Mutating a minibinder against an HD/PDEase domain-containing protein

The target was an HD/PDEase domain-containing protein from Caudoviricetes.

Target sequence: MLTNIARLVATQAHEGQFRKFNGEPYINHPERVSAWLAQFNVGELIEAGALCHDVLEDCDVSHNTLSLLVDMPVADLVQEVTNRTYPEGTPRIKKFWGNIVKLITASHQAQTLKCGDAYDNCKDVYEKDPVYGAQYIAEKFFLVCLFTRAQADVKQALLDLLNDIYHNRMTDEHRTYAWEYLGRLDAECPIEYRQLYEETSREARSLSRAGLVFGDHNGTATASV

Starting binder sequence: MNKEKMFIFVFLIIQGAILKGGEMLTFDEAVEYLIENGEDDFTEEEVKEAYEFAKEIHELKFN

Computed backbone of the complex, before any changes:
Amino acid sequence: MLTNIARLVATQAHEGQFRKFNGEPYINHPERVSAWLAQFNVGELIEAGALCHDVLEDCDVSHNTLSLLVDMPVADLVQEVTNRTYPEGTPRIKKFWGNIVKLITASHQAQTLKCGDAYDNCKDVYEKDPVYGAQYIAEKFFLVCLFTRAQADVKQALLDLLNDIYHNRMTDEHRTYAWEYLGRLDAECPIEYRQLYEETSREARSLSRAGLVFGDHNGTATASV
Amino acid sequence: MNKEKMFIFVFLIIQGAILKGGEMLTFDEAVEYLIENGEDDFTEEEVKEAYEFAKEIHELKFN
């Protein structure tokens, strides 16, 4: 079965690696992402892709080798969700935009997978580091609102988590910071990406009937899905 | 041994098993197949690590 092979390869690739925030074995993150996505009947390709999704980024394993051991559709999906590398010292917002443009043009499968990745990463980030967490939650909300191809129930489940954190867990100070950071992401869109951003935003709004969500704090609809 | 090198050995060992009709190679057969395919810079420990993982993959593919 494709997921069994993907799990075995990903587990071996991540051997000896640990997550920075809680020290758990790194493989636990891809396993949670895959298991969570499986609840939405996303299919074996996305489940296997989730298991392997950090292998190209974190493990010194090539796309070709992942293709040979697991299969090429999984390796291609992992490639789609693998962040670009940037020189040390590159400002966080610039790195964010470089990765956004890759993801907003990505496949249904890649956008769906990335929602699961974001869900697992966002569950406790605010409580562990409220300033960093507020920034991180804002980034994921911005990103997922631009996903026009993700599986709708998966995307909605992530949005529900992000809204819960913003409205029910953040202090007023951190909500204000998150909202202002969203404004910076919007304002600092590089000129070469501006047309793509505007077109994607228009498409995302035309597909959504969701009301104001992230902007309730000020009563505006600027951060709605 | 880095992960890329280990995984290449694993792939070659599985390929050798496929060419033998699906039966898993012995360790000595795996070493011979690696050499035949141009892999000649390895220790016994490196090949053993790859071989043990290849057995797990082979079980999943052919059990």

All structures and binding outcomes described here were predicted by computation rather than measured.

Design 1. The starting binder was mutated from F to Y at position 11, in helix 1. In simulations of the complex, this variant was predicted to bind more favorably than the starting sequence. Either ring lay against target L68, and the added hydroxyl showed no hydrogen bond to the target. Elsewhere, binder K3 gained a salt bridge with target E15, but the contacts at position 11 did not explain the improvement. This design became the parent sequence, the base for further mutations.

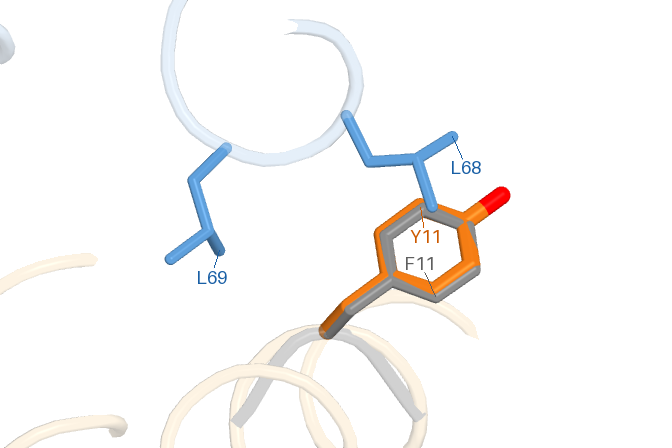
F to Y at position 11, with the old side chain in gray, the new one in orange, and target L68 and L69 in blue. Each close-up shows one of several predicted models, with close polar atoms joined by dashes; the discussion ignores those that don't recur across predictions.

Design 2. The mutations were F to Y at position 7, in helix 1, and K to R at position 61, in helix 3. Binding was expected to fall sharply relative to the parent sequence. F7 had nestled among target V9, Q12, A13, V61, T65 and L69. Y7 hydrogen bonded to the A13 backbone but lost V9 and L69, while R61 kept target I5 and bonded to the L68 backbone. A hydroxyl may have fitted poorly in the largely nonpolar site around position 7, although neither mutation was tested alone. The parent sequence was kept.

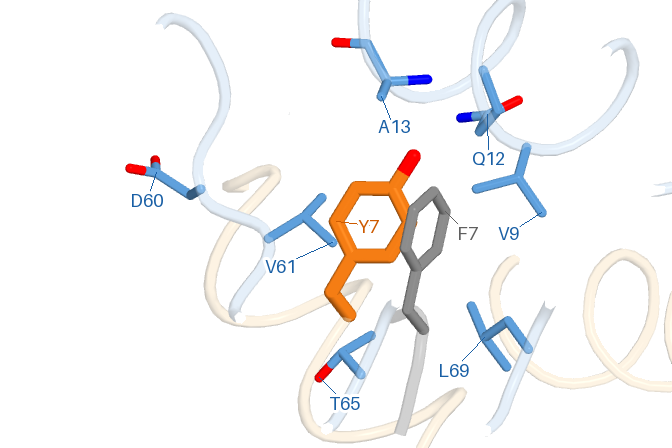
F to Y at position 7, among target V9, Q12, A13, V61, T65 and L69.

Design 3. After mutation of F to N at position 53, in helix 3, the binder was predicted to bind far more loosely. F53 had covered L8, V9 and Q12 on a target helix, whereas N53 reached only Q12. Binder M6 also lost its contact with Q12. The small polar amide probably could not replace a broad ring against the leucine and valine. The mutation was dropped.

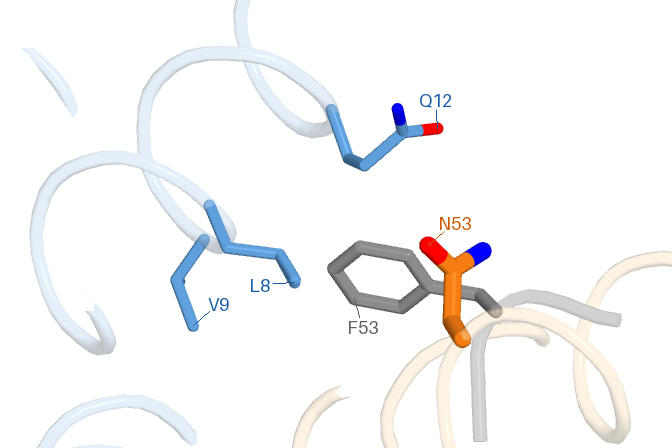
F to N at position 53, beside target L8, V9 and Q12.

Design 4. This design combined M to Q at position 6 with F to L at position 7, both in helix 1. The variant was computed to bind much less favorably than the parent sequence. Q6 hydrogen bonded to target Q12, which M6 had simply rested against. L7 retained only target A13 from the broad site that F7 had filled, and binder K3 lost its salt bridge with target E15. Leucine is hydrophobic but may have been too small here, though Q6 could have shared the blame. Neither mutation was kept.

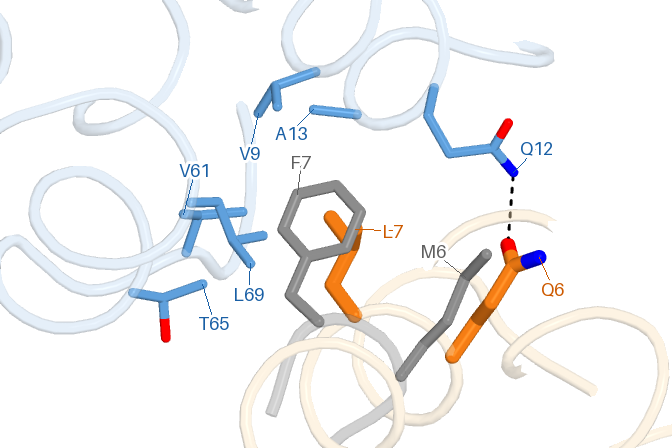
F to L at position 7 and M to Q at position 6, with target V9, Q12, A13, V61, T65 and L69.

Design 5. The mutations were M to A at position 6 and V to F at position 10, in helix 1, and F to E at position 53, in helix 3. With these in place, predicted binding decreased greatly. In the parent sequence, M6 had met target Q12, V10 had met L69, and F53 had spanned L8, V9 and Q12. The variant could not be placed reliably on the target, so its contacts were unknown. A charge against the nonpolar patch and crowding at position 10 were both plausible causes. The parent sequence stayed unchanged.

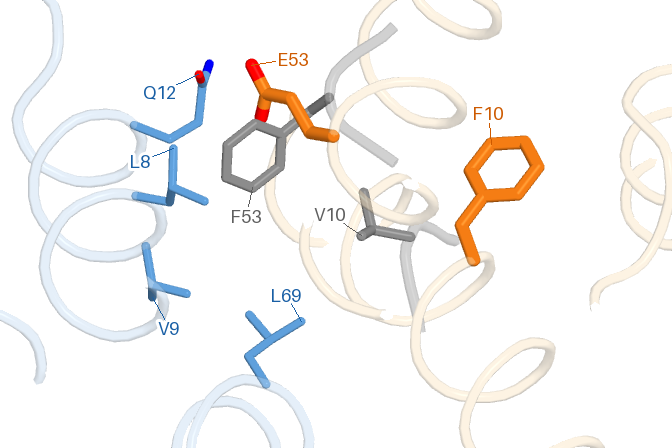
F to E at position 53 and V to F at position 10, with target L8, V9, Q12 and L69.

Design 6. After M to F at position 6 and F to M at position 9, both in helix 1, the binder was predicted to bind tighter. F6 lay against target Q12 as M6 had, and position 9 made no lasting target contact in either form. Binder Y11 gained target N64. Binder K3 exchanged its bond to the target Q12 backbone and its salt bridge for hydrogen bonds to the backbone of target A13 and E15. The flat ring may have covered Q12 better, but its contribution was not isolated. Both mutations entered the parent sequence.

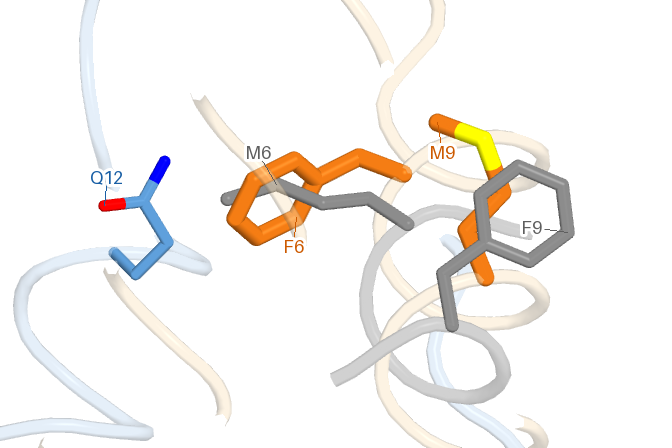
M to F at position 6 and F to M at position 9, with target Q12.

Design 7. Helix 1 received E to K at position 4, V to A at position 10 and I to M at position 14, and helix 3 received I to L at position 57. In simulations, the variant was predicted to bind more favorably than the parent sequence. L57 kept target L8 and L69 and added I5 and V9. K4 sat against target D60 as E4 had, M14 preserved the contacts with target L68 and L69, and A10 only grazed L69. Binder I18 gained target L68, and binder K61 gained a hydrogen bond to the L69 backbone. Wider nonpolar coverage and removal of a negative charge beside D60 could each have helped. All four mutations were carried forward.

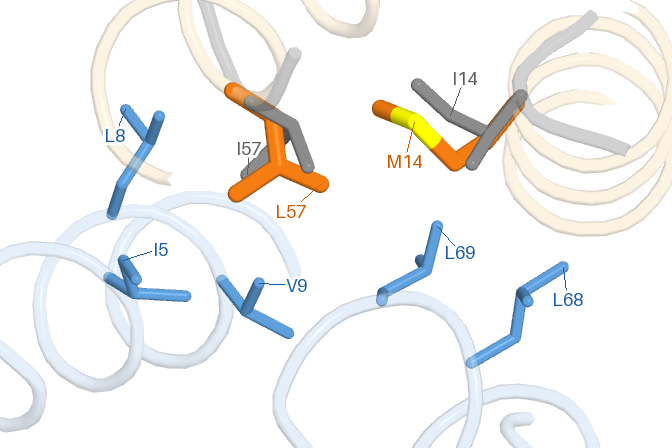
I to L at position 57 and I to M at position 14, with target I5, L8, V9, L68 and L69.

Design 8. The single mutation was E to K at position 56, in helix 3. Binding was expected to stay about level with the parent sequence. E56 had leaned on target L8, which K56 hardly reached. Binder K3 gained packing against target A13, while binder K61 lost its bond to the target L69 backbone. Tolerance of a charge reversal suggested that the charge here mattered little. The parent sequence retained E56.

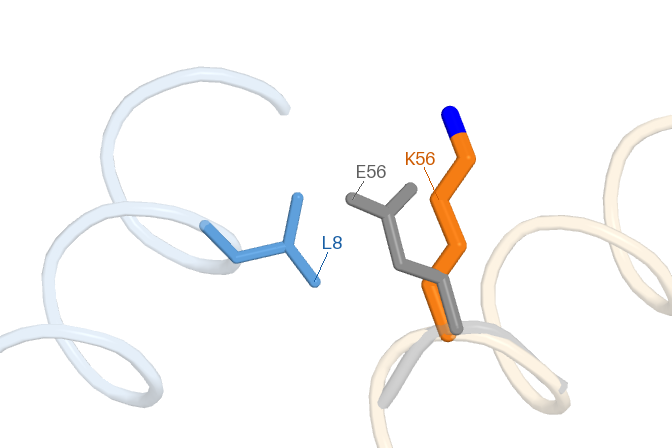
E to K at position 56, near target L8.

Design 9. Following L to E at position 60 and K to Y at position 61, near the end of helix 3, predicted binding was much looser. L60 had touched target N4, I5 and L8; E60 kept N4 and I5 and hydrogen bonded to N4, but lost L8. Y61 preserved most contacts of K61, except the bond to the target L68 backbone. Binder M14 and I18 also lost L68, and binder L57 lost I5. The new polar bond apparently did not compensate for the reduced nonpolar packing. Both mutations were discarded.

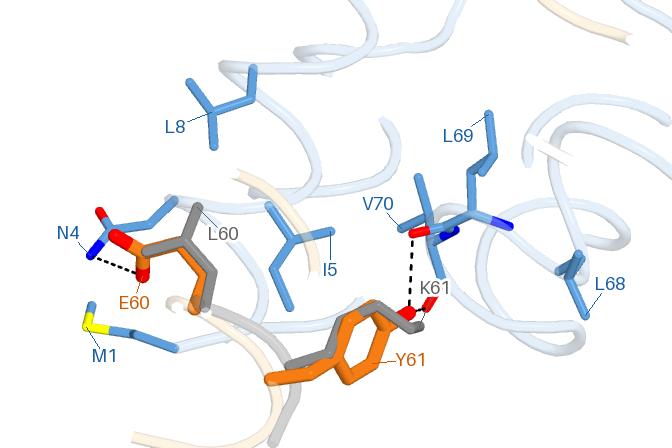
K to Y at position 61 and L to E at position 60, with target N4, I5, L8, L68, L69 and V70.

Design 10. The mutations were F to Y at position 6 and Y to Q at position 11, in helix 1. In the simulated complex, the variant was predicted to bind less favorably than the parent sequence. Y6 stayed against target Q12. Q11 kept target T65 and L68 and added a hydrogen bond to T65, but lost N64. Binder Q15 gained L68, yet binder F7 lost T65 and binder M14 lost L68 and L69. The ring at position 11 may have supported its neighbours' packing, although an effect of Y6 could not be excluded. The parent sequence was kept.

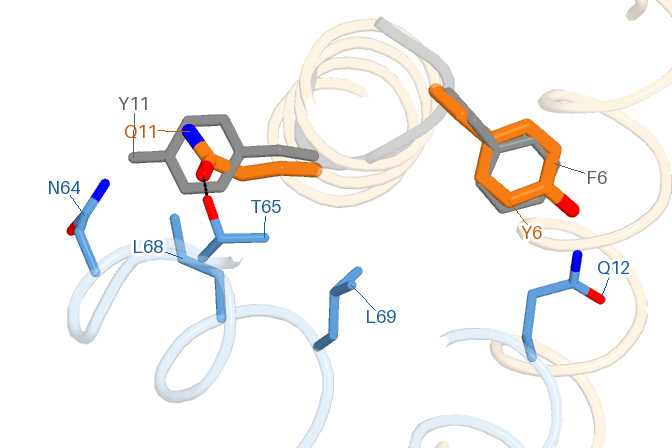
Y to Q at position 11 and F to Y at position 6, with target Q12, N64, T65, L68 and L69.

Design 11. This design carried K to P at position 3 and F to I at position 6, in helix 1, with F to Y at position 53 and K to R at position 61, in helix 3. Binding was expected to drop steeply. In the parent sequence, K3 and K61 had bonded to the target backbone, while F6 and F53 shared target Q12. No dependable arrangement of the new complex emerged, so contacts could not explain the loss. Proline cannot donate the hydrogen bonds that lysine can, which was one possible cause. None of the mutations was retained.

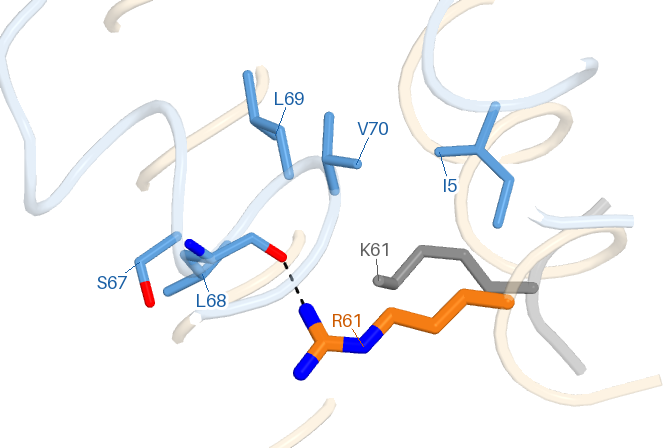
K to R at position 61, with target I5, S67, L68, L69 and V70.

Design 12. After K to T at position 3, Y to F at position 11, M to Q at position 14 and F to A at position 53, the binder was predicted to bind far more weakly. It shifted on the target. In helix 1, T3 bonded to target D60 instead of A13 and E15, F11 had no stable target partner, and Q14 kept target L68 but lost L69. In helix 3, A53 lost target L8 and V9. Binder K5 gained a salt bridge with target E15, but binder F7 left target Q12, A13 and V61. Removing the ring at position 53 probably contributed, given design 3. The parent sequence stood.

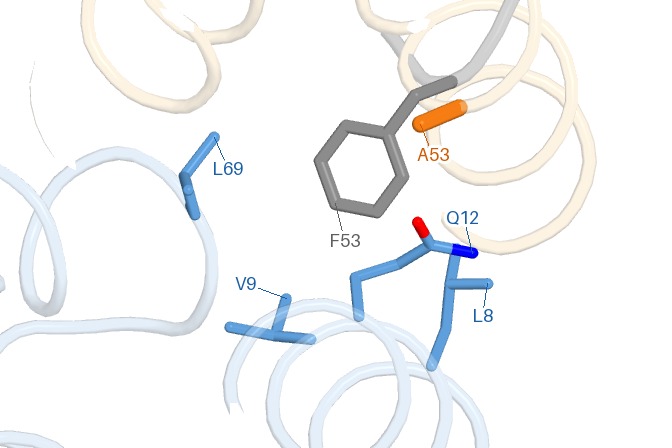
F to A at position 53, with target L8, V9, Q12 and L69.

Design 13. The mutations were K to A at position 3, in helix 1, and F to Y at position 53, in helix 3. The variant was modelled to bind less favorably than the parent sequence. A3 gave up the hydrogen bonds to the backbone of target A13 and E15 and only brushed D60. Y53 kept target L8 and Q12 and bonded to the L8 backbone, but lost V9. Either the missing donor or the altered ring packing could have been responsible. Neither mutation went forward.

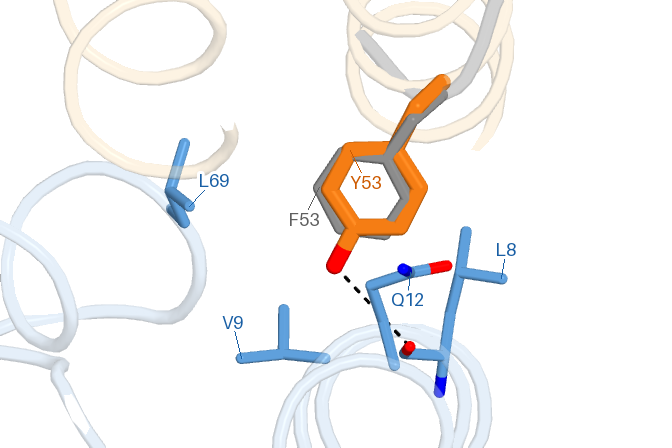
F to Y at position 53, with target L8, V9, Q12 and L69.

Design 14. With E to D at position 59, in helix 3, binding was expected to remain about the same. Neither acidic side chain engaged the target consistently, which probably explained why shortening it mattered little. Binder I18 lost target L68 without evident cost. The parent sequence kept E59.

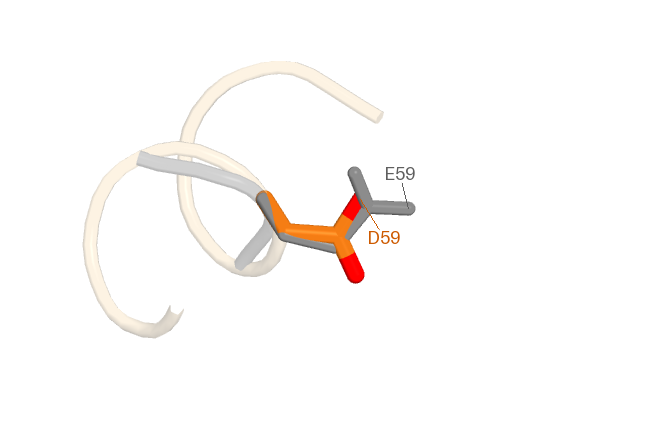
E to D at position 59, with no target residue near enough to be drawn.

Design 15. After F to H at position 7, in helix 1, the binder was predicted to bind more loosely. H7 held target A13 and V61 but lost Q12, T65 and L69. Binder M14 also lost target L68, and binder L57 lost target I5. As a lone mutation, this suggested that an aromatic ring was not enough when it was smaller and more polar than phenylalanine. F7 was retained.

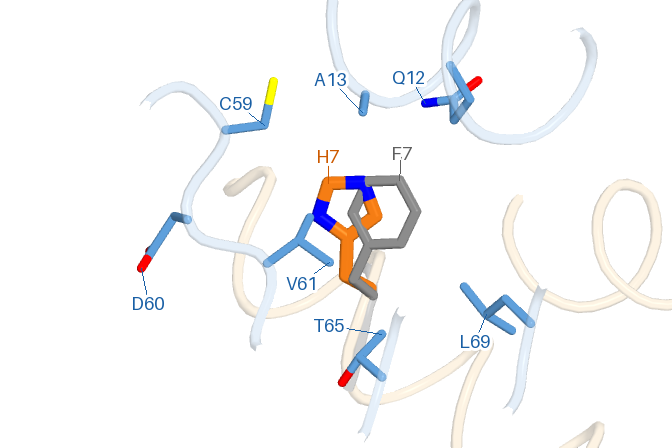
F to H at position 7, among target Q12, A13, V61, T65 and L69.

Design 16. The mutations were K to N at position 3 and Q to E at position 15, in helix 1, and A to V at position 50, in helix 3. The variant was computed to bind more favorably than the parent sequence. K3 had bonded to the backbone of target A13 and E15; N3 bonded to that of A13 and C59 and also rested against A13. Binder position 15 still only skimmed target L68, and position 50 still had no persistent target contact. Binder M14 lost L68, and binder L57 lost target I5. The short amide may have helped by bridging a target helix and loop, but it was not tested alone. All three mutations were kept.

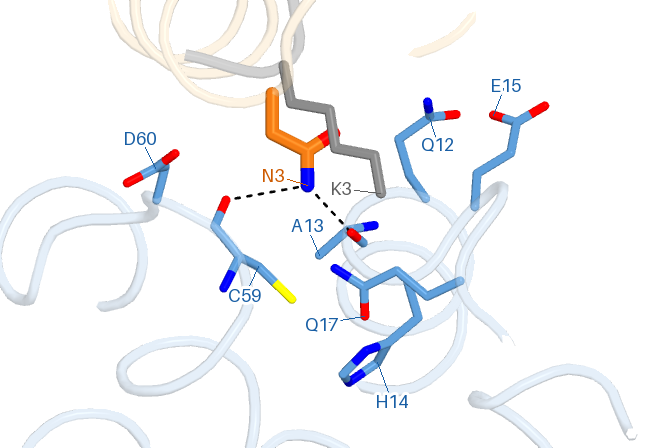
K to N at position 3, with target Q12, A13, E15, C59 and D60.

Design 16 was the best overall. Its interface was modelled with confidence, and it was predicted to bind far better than the starting binder.

Final binder sequence: MNNKKFFIMAYLIMEGAILKGGEMLTFDEAVEYLIENGEDDFTEEEVKEVYEFAKELHELKFN

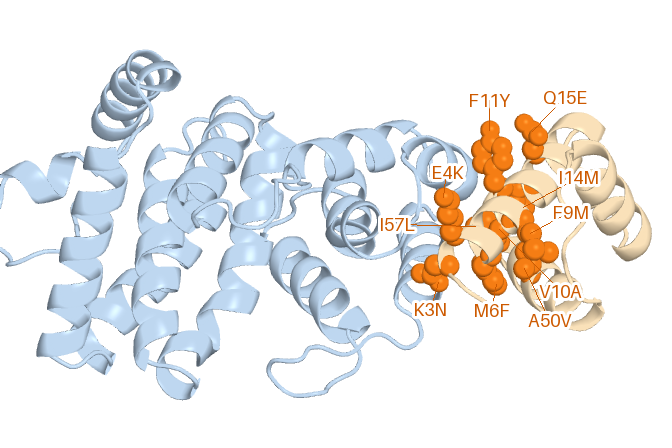
The whole final complex, with the target in pale blue, the binder in pale orange, and side chains that differ from the start as orange spheres.

For this target, the predictions favored a largely nonpolar binder face built from helices 1 and 3. The clearest preferences, each supported by a single mutation, were F7 in the site around target A13, V61 and L69, F53 across target L8, V9 and Q12, and tyrosine over phenylalanine at position 11, beside target L68. Less direct evidence supported F6 against target Q12, aliphatic side chains at positions 14, 57 and 60 over target I5, L8 and L69, and donors such as N3 and K61 that could hydrogen bond to the target backbone. Positions 56 and 59 tolerated the changes tried. The predictions argued against smaller or more polar side chains at positions 7 and 53, since every design that replaced either phenylalanine fared worse, even when the replacement gained a hydrogen bond.